# Swapping side chains on a minibinder for a GLPGLI family protein

Our target was a GLPGLI family protein from Winogradskyella.

Target sequence: MKLIISLFIFIQSFFVFSQGQVEANDIAHQNWYQSQKIKDSLVVELIKINQNDSTFIATFKVSEKLWDSFVEEQFKLKFPEYESWETRREIYGSQFDMLNYQFMKLYCDLRIATLYDLFEE

Starting binder: SLKDLTNQELKDRGKALIPAFDKLNEAIGHAKRAVSETGTEEAIANLAALQAIHEAMDAVFEEIIQILKELSLRKKQ

Every structure and change in binding described here came from a computational prediction, not from a measurement.

## Along the two binder helices

The first candidate combined I64Y and K75D on the binder's second helix, where Ile64 touched the target's Ile38 and Lys75 its Ile49. Predicted affinity fell sharply. No reliable bound arrangement emerged, so either the added bulk or the reversed charge could have been responsible.

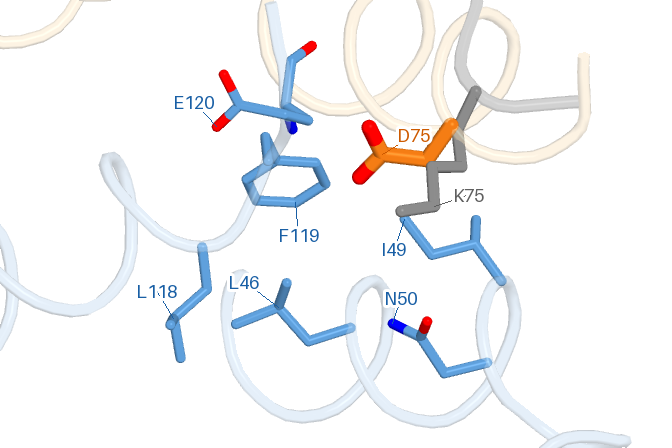
K75D laid onto the earlier pose near target Ile49 and Glu120, with the old side chain gray, the new one orange and target residues blue. These views use one predicted model apiece and draw its polar contacts as dashes; only those that persist from model to model count as bonds in the text.

Next came N25Y with F61Q. The binder's Asn25 touched target Gln30 and hydrogen-bonded to target Asn31 and the Ile27 backbone, while Phe61 rested against target Lys37 and Ile38. The pair was predicted to weaken binding greatly. The binder could not be placed with confidence, perhaps because a polar anchor and a hydrophobic one had changed together.

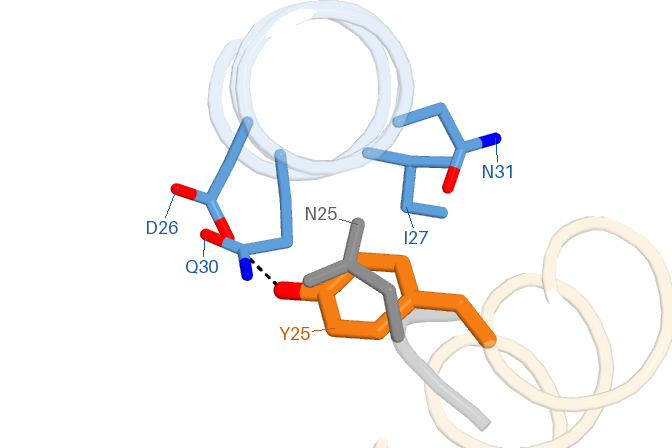
N25Y beside target Ile27, Gln30 and Asn31.

F61L then changed only that ring against target Lys37 and Ile38. Again predicted affinity dropped steeply, with no dependable pose. Leucine is hydrophobic too, which suggested that this spot needed phenylalanine's size or flat shape.

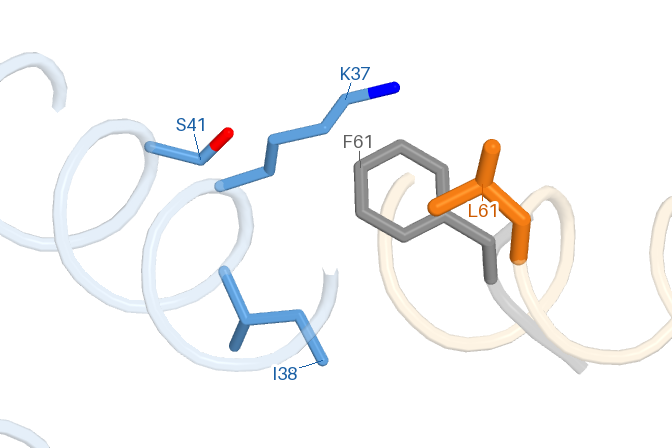
F61L beside target Lys37, Ile38 and Ser41.

## Around target Glu23

On the first helix, K23R altered a lysine touching target Phe8, and R33S replaced an arginine salt-bridged to target Glu23. This candidate was predicted to strengthen binding and became the baseline. Ser33 hydrogen-bonded to Glu23, Arg23 found no lasting partner, and binder Met57 lost touch with target Gln34. These contacts did not readily explain the gain.

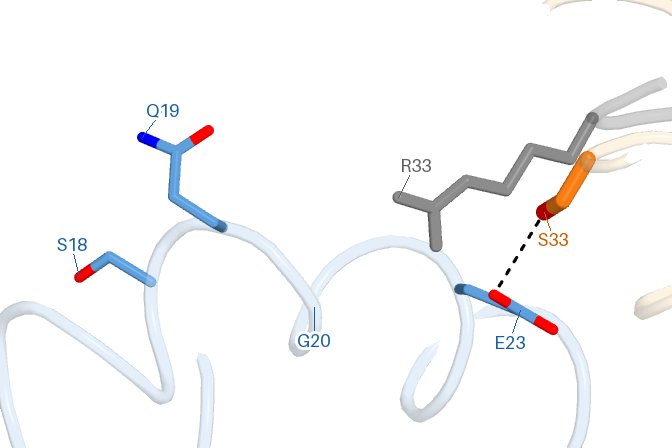
R33S beside target Gln19 and Glu23.

S33R put arginine back in place of that hydrogen-bonding serine, alongside N7T, where the binder's Asn7 had bonded to the backbone of target Glu120 and Glu121. Predicted affinity hardly moved, and the baseline stayed. The salt bridge returned, while Thr7 merely touched Glu121. Unless the swaps offset each other, target Glu23 seemed to accept either partner.

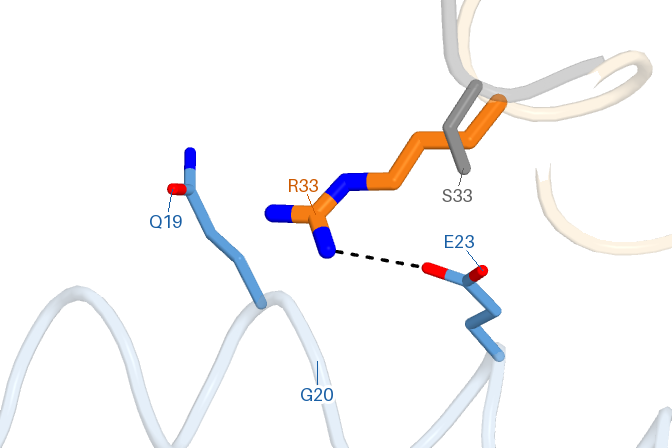
S33R beside target Gln19, Gly20 and Glu23.

## The central patch and target Tyr116

F21R and D22E came together. The binder's Phe21 lay against target Gln34 and Ile38, and its Asp22 touched target Asn31 and paired with target Lys105. The result was a large loss of predicted affinity. Glu22 kept the salt bridge, still near the like charge of target Asp109, whereas Arg21 hydrogen-bonded to Gln34 but left Ile38. Lost hydrophobic cover was a plausible cause, though neither swap was tested alone.

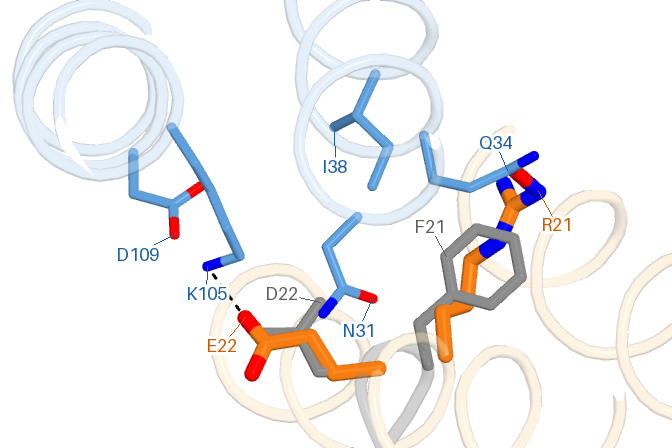
F21R and D22E among target Asn31, Gln34, Ile38, Lys105 and Asp109.

Another candidate changed the same salt-bridging aspartate with D22Y and added K15D, at a lysine lying along target Ala113 and Tyr116. Binding was predicted to weaken severely. There was no trustworthy pose to inspect, but tyrosine lacks the charge to pair with target Lys105, and aspartate lacks lysine's long carbon stem.

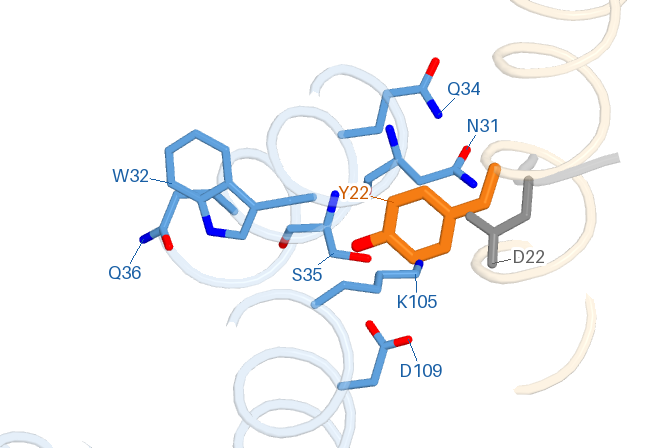
D22Y laid onto the earlier pose near target Asn31, Lys105 and Asp109.

N25S shortened the asparagine bonded to target Ile27 and Asn31, while L68K replaced a leucine nestled against target Ser41, Leu42 and Tyr116. Predicted affinity plunged, and the binder's placement became uncertain. Serine may have been too short for those bonds, or lysine's charge unwelcome in a largely nonpolar patch.

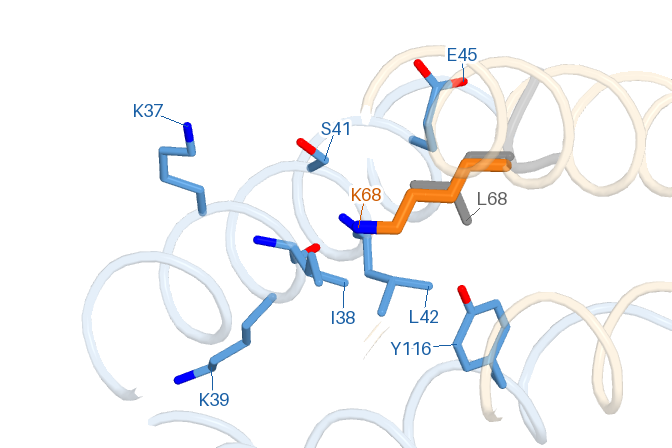
L68K laid onto the earlier pose near target Ser41, Leu42 and Tyr116.

One helical turn along, L71R replaced a leucine that leaned on target Tyr116 and Phe119. Predicted affinity rose greatly, and this became the baseline, with K23R and R33S retained. Arg71 itself held no consistent contact, but the pose shifted. The binder's Lys11 gained a hydrogen bond to the backbone of target Tyr116, its His54 bonded to target Gln34, and its Glu26 met target Ile27. Meanwhile binder Asn25, Phe61 and Ile64 let go of target Ile27, Lys37 and Ile38, respectively. The benefit probably came from this reseating.

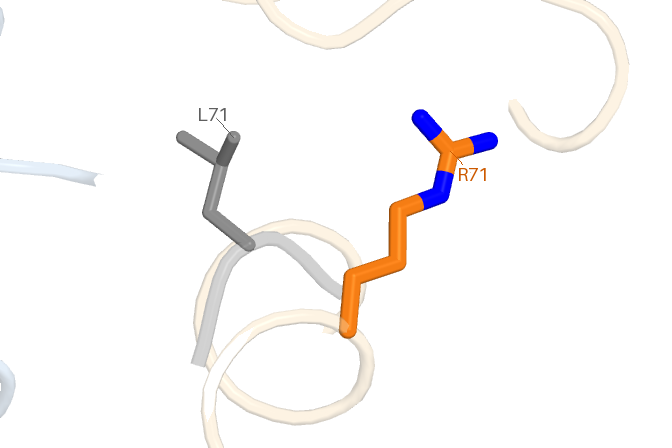
L71R, with the old binder laid onto the new pose.

## The target's tail and the Ile27 edge

N7F and S33H changed opposite ends of the interface, where binder Asn7 bonded to the target's tail backbone and Ser33 to target Glu23. Predicted binding stayed about level, so neither was kept. Phe7 lay against target Phe119, Glu120 and Glu121, and His33 touched Glu23 without a hydrogen bond. New packing may have balanced the lost bonds.

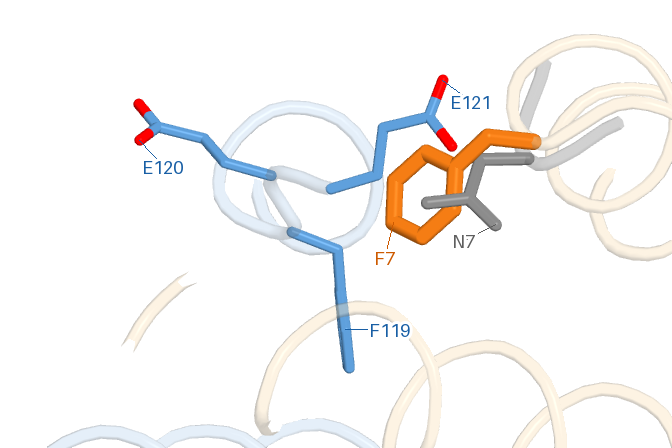
N7F beside target Phe119, Glu120 and Glu121.

E26M replaced the glutamate resting on target Ile27. It made no real difference to predicted affinity, and the baseline stood. Methionine touched the same residue, suggesting that the side chain's carbons mattered more here than its charge.

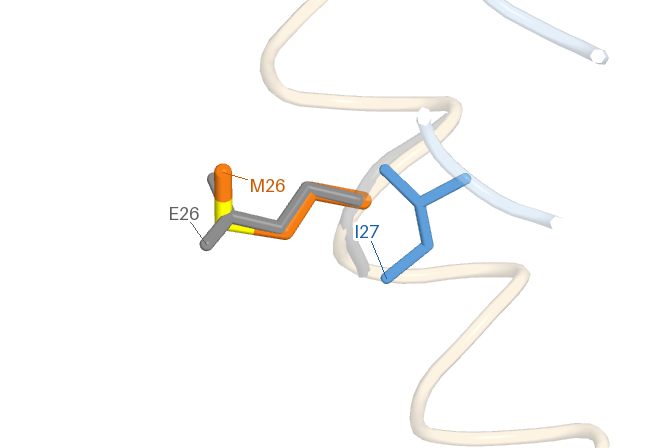
E26M beside target Ile27.

What about K11L? The binder's Lys11 lay along target Tyr116 and Phe119 and hydrogen-bonded to both backbones. This swap was predicted to weaken binding. Leucine kept only the packing against Tyr116, and a new salt bridge from binder Lys15 to target Asp117 apparently did not compensate. Lysine's amino group likely helped fasten the target's tail.

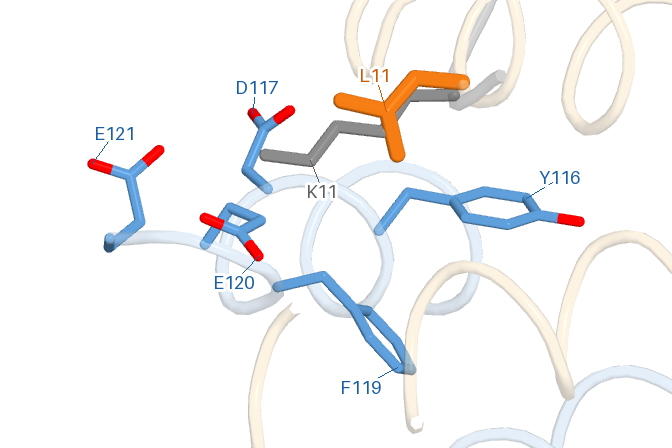
K11L beside target Tyr116, Asp117 and Phe119.

N7T returned with K75S, changing binder residues that both bonded to the backbone of target Glu121. Predicted affinity was essentially unchanged, and the swaps were not carried forward. Both shorter side chains only grazed the tail. The bonds seemed dispensable, although new contacts elsewhere, including binder Ile65 against target Leu42 and Glu45, may have compensated.

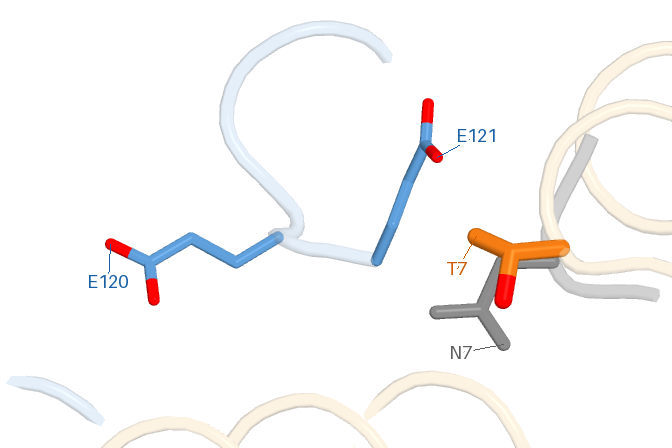
N7T beside target Glu120 and Glu121.

N7Y alone replaced the asparagine bonded to target Glu120 and Glu121. Once more, predicted binding held steady and the baseline remained. Tyr7 traded those bonds for packing along the target's tail, much as phenylalanine had, pointing to a tolerant position.

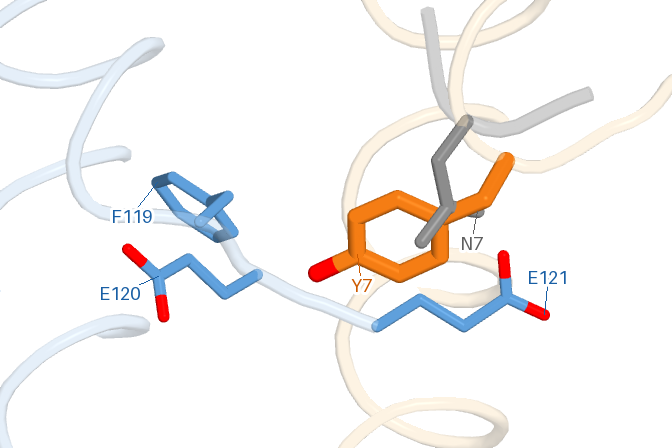
N7Y beside target Phe119, Glu120 and Glu121.

## Along the target from Glu23 to Ile49

F61D came with S72Q. By now the binder's Phe61 sat against target Ile38 and Ser41, and its Ser72 against target Ile49. Predicted affinity fell a long way, leaving no credible pose. A charge beside Ile38 was the likelier culprit, given that even leucine had been a poor substitute, but S72Q could not be cleared.

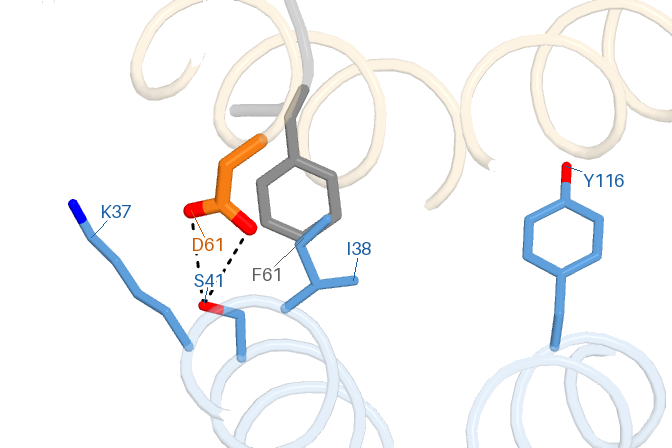
F61D beside target Lys37, Ile38, Ser41 and Tyr116.

K11L again removed the lysine bonded to target Tyr116 and Phe119, this time with G29K, at a glycine that scarcely reached target Glu23 and Ile27. Together they were predicted to weaken binding greatly. Lys29 formed a salt bridge with target Asp26, but Leu11 made no backbone bonds, and binder Asn25 and Ser33 lost their bonds to target Asn31 and Glu23. The bulk of Lys29 may have disturbed its neighbors, adding to the cost of K11L.

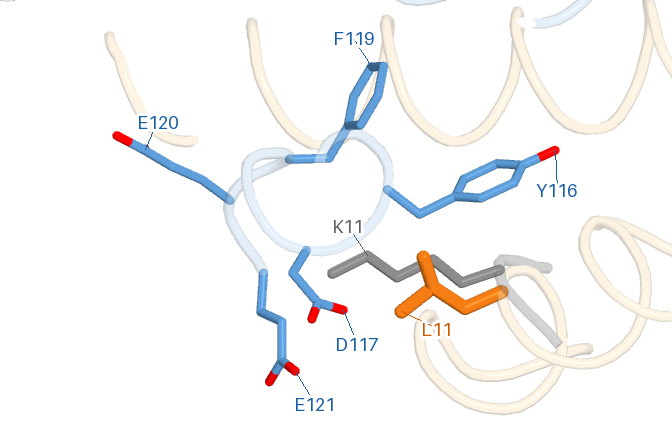
K11L among target Tyr116, Asp117, Phe119 and Glu120.

E26L changed the glutamate on target Ile27, and I65N an isoleucine that lightly brushed target Ser41, Leu42 and Glu45. A steep fall in predicted affinity followed. Leu26 still touched Ile27, and Asn65 gained a hydrogen bond to target Tyr116, so the contacts offered little explanation. Since methionine had been tolerated at binder position 26, lost hydrophobicity at 65 was a reasonable suspect, though leucine's branching might also have mattered.

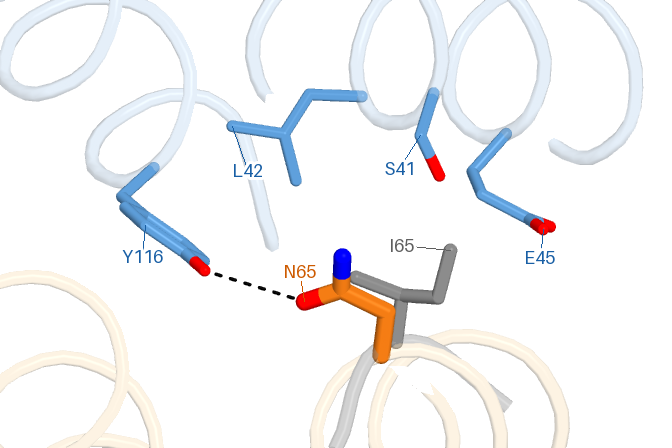
I65N beside target Ser41, Leu42, Glu45 and Tyr116.

## The whole interface

The best design carried K23R, R33S and L71R. Its interface was modelled with confidence, and its predicted binding was far stronger than at the start.

Final binder: SLKDLTNQELKDRGKALIPAFDRLNEAIGHAKSAVSETGTEEAIANLAALQAIHEAMDAVFEEIIQILKERSLRKKQ

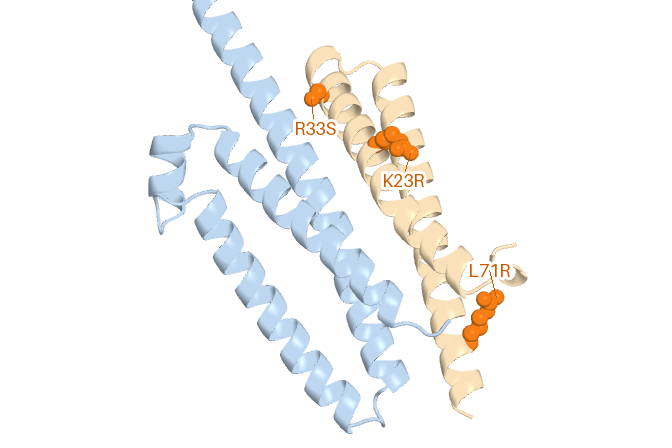
The final complex, with the target pale blue, the binder pale orange and side chains that differ from the start as orange spheres.

So what did this target want? Most clearly, the predictions favored phenylalanine at binder position 61, against target Ile38, and lysine at 11, reaching the backbone of target Tyr116 and Phe119. They also preferred arginine to leucine at binder position 71, apparently for its effect on the pose.

Paired swaps gave less certain support to the binder's hydrophobic Phe21 and Leu68, to its Asn25 bonding with target Asn31, and to its Asp22 opposite target Lys105. Binder positions 7, 33 and 75 tolerated some change, and 26 accepted methionine. The predictions argued against putting charged or polar groups at binder positions 21, 61, 65 and 68, and against bulk at 29, even where the swap offered a new hydrogen bond or salt bridge.